# Reading a nanobody interface with a Bacillus YopX family protein

A phenylalanine stands out on a strand of the target, a YopX family protein from Bacillus, where its ring meets the framework and CDR3 loop of the starting nanobody. All structures and binding effects described here come from computer modelling rather than measurement.

Target sequence: MNMAYRVWDGEQMHFWDDEGIRLGIIGTQWVLWRNDRYGFPNIITGSHEEGAALMWGTGQKDEDGKMIYPGDEIEYYIEDFSIIPKMVRLTKTIVISGGIHNIPSDYAKSIRVIGDAYGNKEGAE

Starting nanobody: QVQLVESGGGLVQAGGSLRLSCAASGFTSSLNIMAWFRRAPGKEREFVAAILLSGGFTFYTDSVKGRFTISRDHAKNTVSLQMNSLRPEDTAVYYCAATGGYRLSPEYFDYWGQGTRVTVSA

A model of the two together, with the target as the first chain:
Amino acid sequence: MNMAYRVWDGEQMHFWDDEGIRLGIIGTQWVLWRNDRYGFPNIITGSHEEGAALMWGTGQKDEDGKMIYPGDEIEYYIEDFSIIPKMVRLTKTIVISGGIHNIPSDYAKSIRVIGDAYGNKEGAE
Amino acid sequence: QVQLVESGGGLVQAGGSLRLSCAASGFTSSLNIMAWFRRAPGKEREFVAAILLSGGFTFYTDSVKGRFTISRDHAKNTVSLQMNSLRPEDTAVYYCAATGGYRLSPEYFDYWGQGTRVTVSA
């Protein structure tokens, strides 16, 4: 289980490399838990909770080395070759549709995660 | 108030199988987890298996993985423990337990059955 993931529990985000975190998947059901100091599972959240979300990393990282996930908001730049060449700043929310993400890797420059759909924003407003 | 009644214990030879059942009655709609614990002579209660009632996700202690299966019959409010490939070290009183919470430590279980004895002879 070396694939990157994150889980929104309705209040905070949990990551695959958080200490002691465990993810189990049986069919379409999934559960995130951490064992207590006596070794008993304490369930954090799972597919049984309506507001919970499990997200797999896209496999691509932004320019700062941060893994890009579905639901992230990214900023990126494209070249505008009108009269004076310049860079135009754009943003988008990352989604996966049909197994394909919408990261503009082919034409964008300086891709950076600036927030996510769960209420976290990075960068100044 | 919830009441739990276990059944299915008995004497079996090593390598054999038993099926335990736990019938839940009363205000069962508040339950989130049902579980089996066991207590061997001279030992403390240990976790065996649990099932999350919404969705059916299961947990097992390492020593029973691949041999024991916890399952639920929604129609009868019954949780079962199928025990295969039994070993003498599985000898214990088996307890059904239930909680409206999400922690599997025995101190967080509100409802307990009376226990059913399982003896596995060599």

Numbering runs sequentially along each chain, without an antibody scheme. Initially, binder F47, S105 and P106 gather around target F40. In CDR2, L52 touches target H48, F57 lies across the strands around target I25 and V31, and F59 meets target W33, P41 and I43. In CDR3, Y102 and L104 form backbone hydrogen bonds with target I43 and P41, respectively. Each step mutates the current lead, the best nanobody so far.

## 1. S54R/G55H

Problem: What happens when S54R/G55H enlarges two small CDR2 residues?

Solution: Predicted affinity decreases, and the starting design remains the lead. Binder S54 only grazes target H48, as G55 does target Q29. The variant cannot be placed reliably, so crowding or lost glycine flexibility is only a possible explanation.

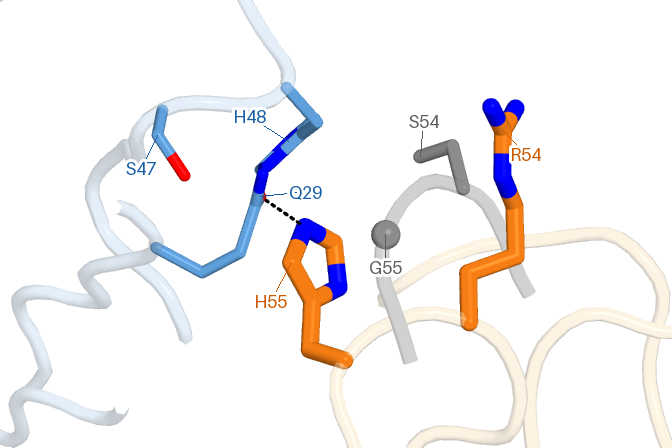
S54R/G55H near target Q29, S47 and H48, with old side chains gray, new ones orange and target residues blue. Only one of the repeated predictions is pictured each time, with dashes for its possible hydrogen bonds; the discussion ignores those that don't recur across predictions.

## 2. R103H

Problem: How does R103H, trading a long cation for a compact ring in CDR3, affect the design?

Solution: It outperforms the start in silico and becomes the current lead. Histidine rests against target N42, as arginine does, while binder F57 gains contact with target Q29 and W30. The shorter side chain may let the nanobody settle differently.

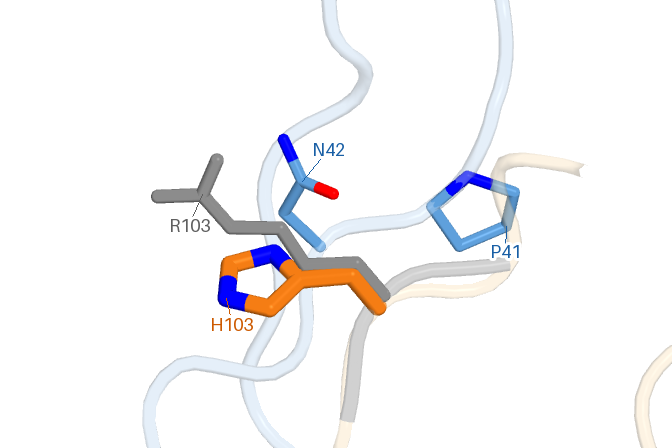
R103H beside target P41 and N42.

## 3. S54A/G100R

Problem: What follows from S54A/G100R, which removes a CDR2 hydroxyl and adds a CDR3 charge?

Solution: The pair is predicted to boost binding and is carried forward. Binder A54 sits against target H48, which serine merely brushes, suggesting that a methyl suits this ring. Position 100 has no lasting target contact before or after, but neither mutation can be credited alone.

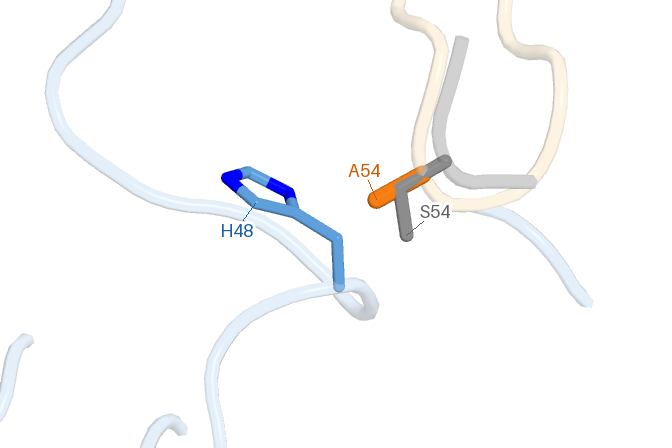
S54A beside target H48.

## 4. F59Y

Problem: F59Y adds a hydroxyl to a CDR2 ring. What is the effect?

Solution: Predicted affinity decreases sharply, so F59 stays. Its ring nestles among target W33, P41 and I43, and the tyrosine variant has no dependable pose. This largely nonpolar patch probably lacks the room or the hydrogen-bond partner that a hydroxyl needs.

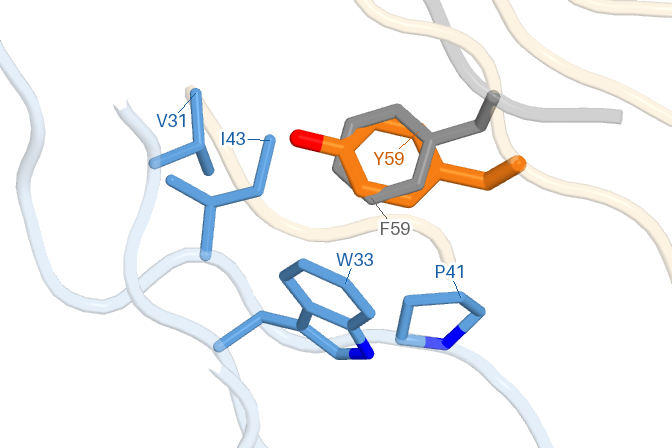
F59Y among target V31, W33, P41 and I43.

## 5. F57L/S105D

Problem: How does F57L/S105D compare with the current lead?

Solution: It underperforms badly in silico and is dropped. Binder F57 spans target G24 to I26 and Q29 to V31, while S105 touches target F40. Leucine may cover the strands poorly, or aspartate may sit badly near target F40 and acidic D36. With the variant's placement uncertain, both remain guesses.

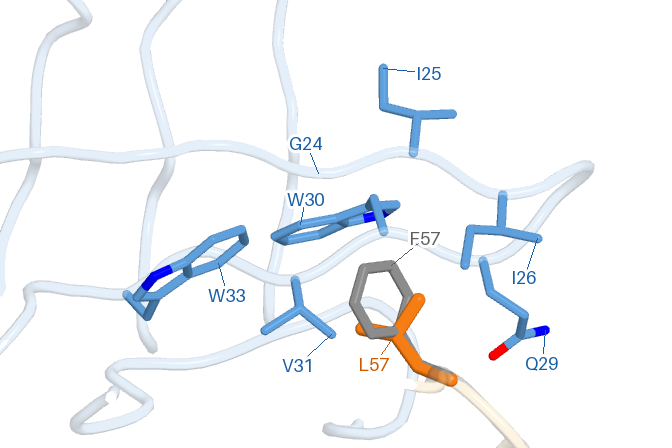
F57L overlaid on the earlier design's pose, near target G24 to I26, Q29 to V31 and W33.

## 6. L52Y/H103R

Problem: What does L52Y/H103R do by enlarging position 52 and restoring arginine at 103?

Solution: The predicted effect is strongly negative, and the lead is unchanged. In the lead, L52 touches target H48, and H103 now hydrogen-bonds to target D36 while contacting N42. No trustworthy pose emerges for the variant. Reversing step 2 probably contributes, leaving tyrosine's share unknown.

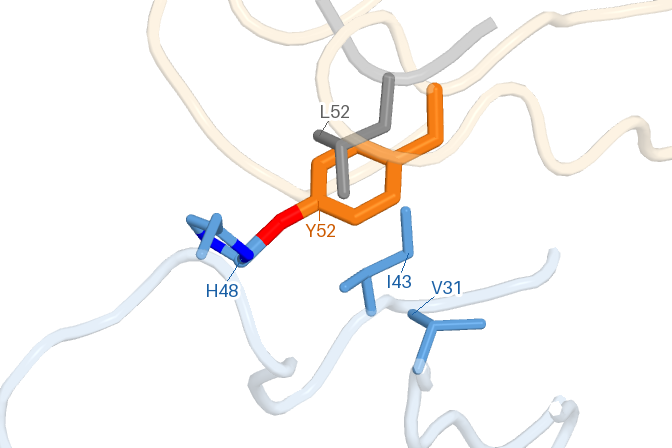
L52Y near target V31, I43 and H48.

## 7. S105W/P106L

Problem: How do the larger hydrophobic side chains of S105W/P106L fare?

Solution: They are predicted to diminish binding and are not kept. Binder W105 retains contact with target F40 and adds a hydrogen bond to N42, but binder L106 loses proline's contact with F40. Elsewhere, binder L52 shifts from target H48 to V31 and I43, and the hydrogen bonds from binder Y102 to target I43 and binder H103 to target D36 disappear. The losses apparently outweigh the gains.

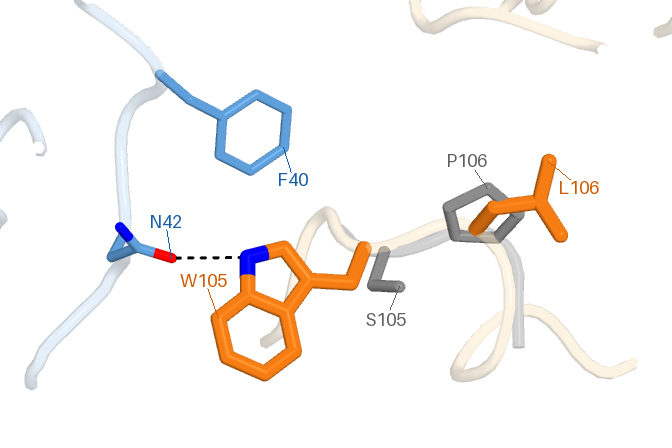
S105W/P106L near target F40 and N42, with the old binder overlaid on the new pose.

## 8. Y102L

Problem: What happens when Y102L replaces a CDR3 ring with a branched chain?

Solution: The variant underperforms in silico, so Y102 stays. Leucine preserves the backbone bond and packing with target I43 but loses target H48. Reach or ring shape may matter here.

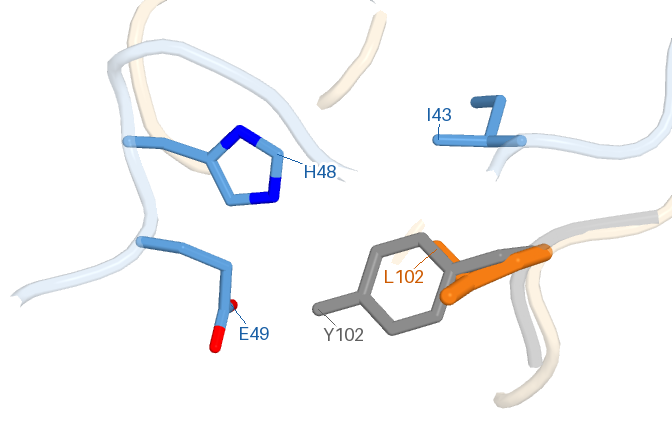
Y102L beside target I43, H48 and E49.

## 9. H103R/L104G

Problem: What is the result of H103R/L104G in the middle of CDR3?

Solution: Predicted affinity decreases steeply, and the pair is discarded. Binder R103 touches target N42 but loses the bond to D36. Binder G104 keeps the backbone bond to target P41 and adds one to N42, yet leucine's packing against P41 is gone. Backbone bonding seems unable to replace these side-chain interactions, and glycine may also loosen the loop.

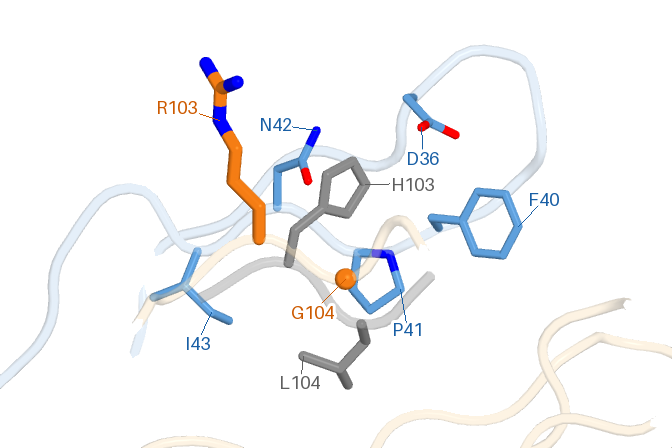
H103R/L104G with target D36 and F40 to I43.

## 10. A54T/H103L

Problem: How does A54T/H103L, with threonine in CDR2 and leucine in CDR3, perform?

Solution: It is predicted to diminish binding greatly, so the lead stands. Binder A54 contacts target H48, and binder H103 meets target D36 and N42. The variant has no reliable placement, but leucine's side chain cannot hydrogen-bond to those polar partners. Threonine's extra bulk is another possible cause.

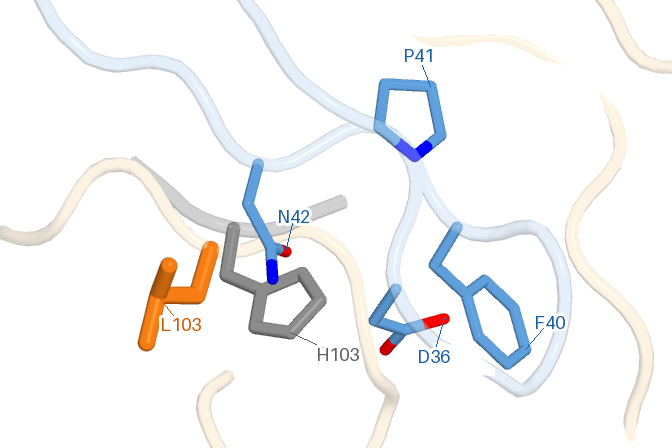
H103L near target D36, F40, P41 and N42.

## 11. A54T/H103S

Problem: What if the same threonine accompanies serine, in A54T/H103S?

Solution: Predicted affinity is essentially unchanged, and the current lead is retained. Binder T54 still touches target H48, while S103 hydrogen-bonds to target N42 instead of D36. This variant differs from the previous one only at 103, which implicates leucine there and suggests a preference for compact polar side chains.

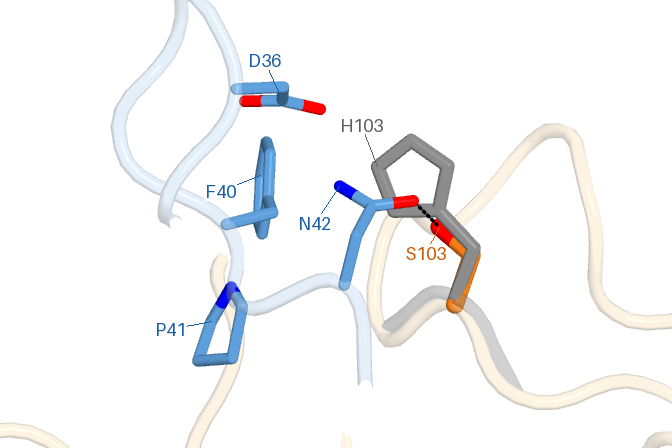
H103S near target D36, F40, P41 and N42.

## 12. Y102R/L104N

Problem: Y102R/L104N makes CDR3 more polar. How does it fare?

Solution: It underperforms by a wide margin in silico and is set aside. Binder Y102 and L104 pair with the target backbone while their side chains cover target I43, H48 and P41. Charged or small polar replacements may suit that surface poorly, though no credible pose is available to show it.

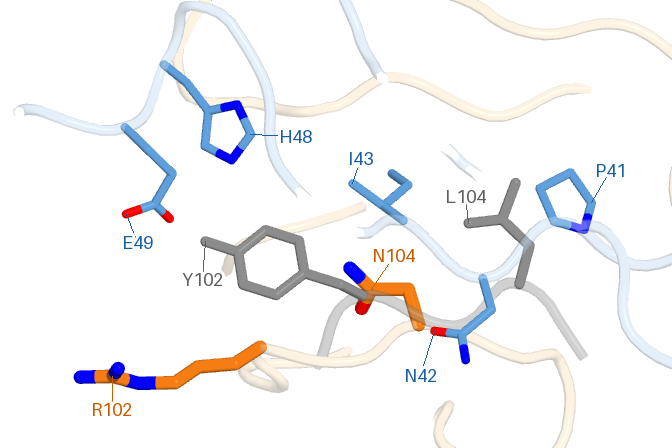
Y102R/L104N overlaid on the earlier design's pose, near target P41 to I43, H48 and E49.

## 13. Y102H

Problem: What does the smaller ring of Y102H do?

Solution: The predicted effect is about neutral, and Y102 remains. Histidine keeps the backbone bond and packing with target I43, which binder L52 now also touches. Like leucine in step 8, it loses target H48, so that loss alone cannot explain leucine's result. A flat ring may be what counts, or L52 may compensate.

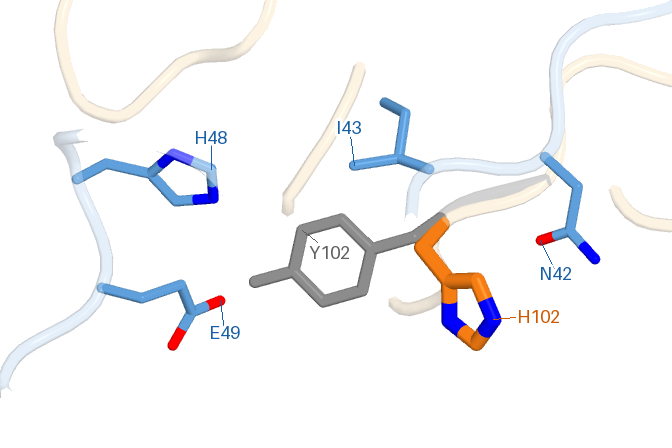
Y102H beside target N42, I43, H48 and E49.

## 14. F57Y/S105N

Problem: What comes of F57Y/S105N, which adds a hydroxyl in CDR2 and an amide in CDR3?

Solution: Predicted affinity increases, making this the current lead. Binder Y57 covers the same target strands as phenylalanine. Binder N105 stays against target F40 and gains a hydrogen bond to D36. That bond is a plausible cause, although the mutations are not tested separately.

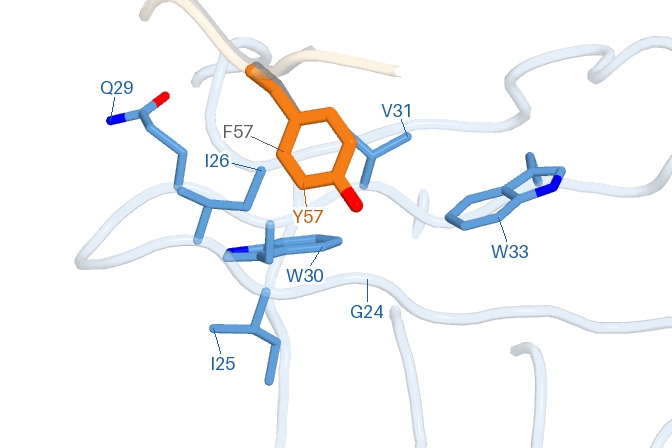
F57Y against target G24 to I26, Q29 to V31 and W33.

## 15. H103R/N105S

Problem: What happens when H103R/N105S restores two starting residues?

Solution: The predicted effect is negative, so H103 and N105 stay. Binder R103 still touches target N42, and S105 target F40, but neither hydrogen-bonds to target D36. Despite its opposite charge, arginine does not engage that aspartate, suggesting that geometry matters more than charge here.

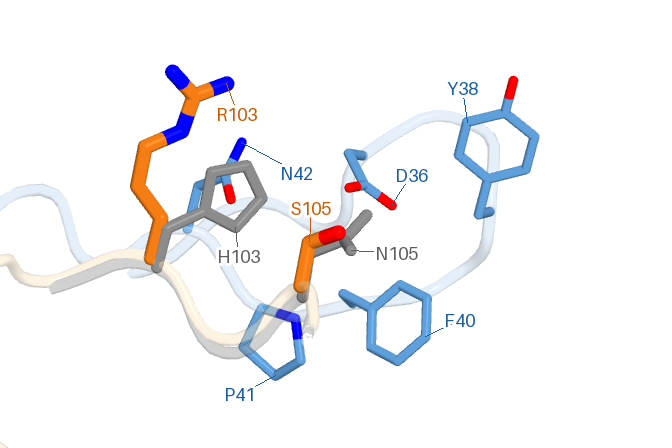
H103R/N105S near target D36, Y38, F40 and N42.

## 16. Y57F/L104A

Problem: How does trimming two side chains with Y57F/L104A affect the current lead?

Solution: The pair is predicted to diminish binding severely and is rejected. Binder F57 keeps tyrosine's contacts, and A104 still bonds to and touches target P41. Target H48 exchanges binder L52 for A54. These modest changes do not explain so large a drop, though the loss of leucine's nonpolar bulk is a candidate.

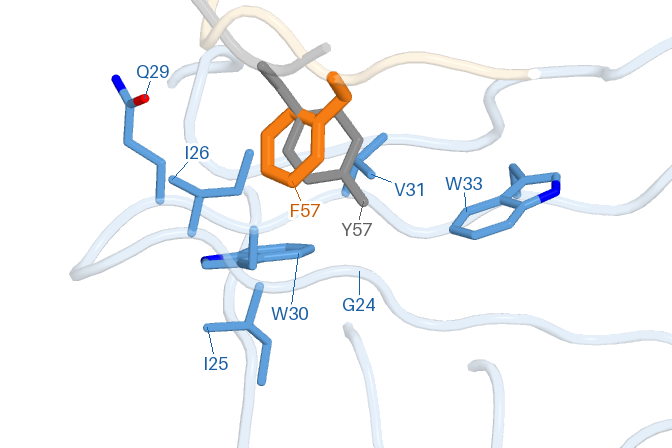
Y57F against target G24 to I26, Q29 to V31 and W33.

## 17. L104R/N105D

Problem: What follows when L104R/N105D puts opposite charges side by side?

Solution: Predicted affinity decreases drastically, leaving the lead in place. The variant's binding geometry is unresolved. Arginine may be a poor substitute for leucine against target P41, while aspartate replaces a hydrogen-bond donor to target D36 with a charge that could repel it.

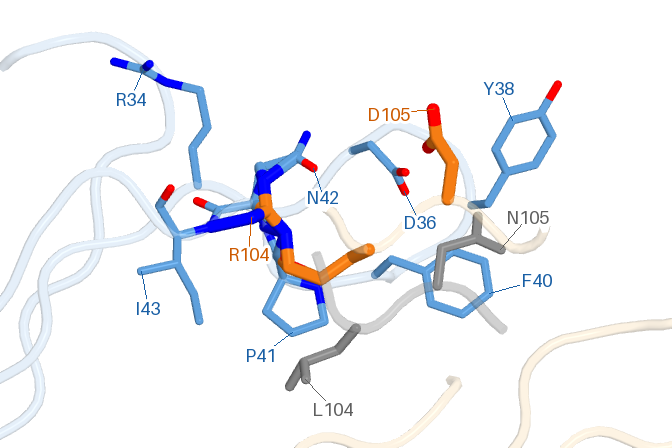
L104R/N105D near target R34, D36, Y38 and F40 to I43.

## 18. Y102G/H103F

Problem: How does Y102G/H103F, removing one ring and making the next nonpolar, compare?

Solution: It underperforms heavily in silico and is not adopted. Binder G102 keeps the backbone bond to target I43 but loses packing with I43 and H48. Binder F103 touches target N42 without bonding to D36. Either loss could contribute.

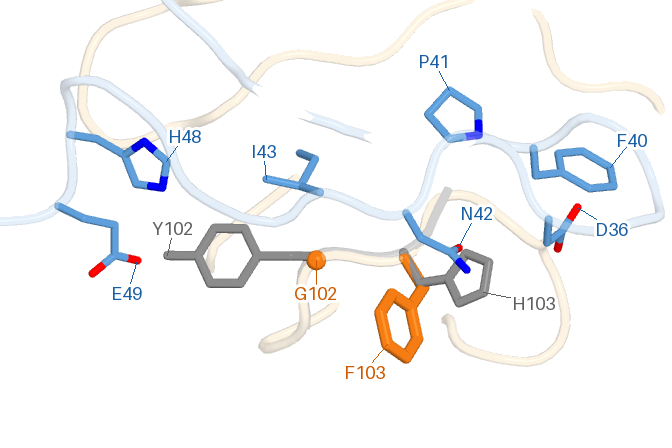
Y102G/H103F near target D36, N42, I43 and H48.

## What this target wants

The best design comes from step 14 and carries S54A/F57Y/G100R/R103H/S105N. It far outperforms the start in silico, and its interface is modelled with moderate confidence.

Final nanobody: QVQLVESGGGLVQAGGSLRLSCAASGFTSSLNIMAWFRRAPGKEREFVAAILLAGGYTFYTDSVKGRFTISRDHAKNTVSLQMNSLRPEDTAVYYCAATRGYHLNPEYFDYWGQGTRVTVSA

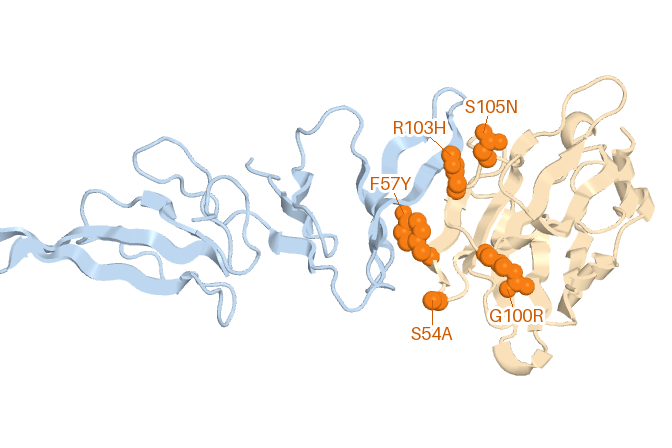
The final complex, with the target pale blue, the binder pale orange and side chains that differ from the start as orange spheres.

In CDR2, the predictions favor an aromatic ring at 57 across the target strands, phenylalanine at 59 against target W33, P41 and I43, and a small residue at 54. The best design also retains L52 beside target I43 and H48, and F47 and P106 around target F40.

In CDR3, they favor backbone pairing with target P41 and I43, supported by a ring at binder 102 and leucine at 104. Compact hydrogen-bonding side chains suit binder 103 and 105, facing target D36 or N42.

The predictions argue against tyrosine at binder 59, leucine at 102, and arginine or leucine at 103. Shrinking 104, making it polar, or placing aspartate at 105 also looks unfavorable, although that evidence comes entirely from paired mutations.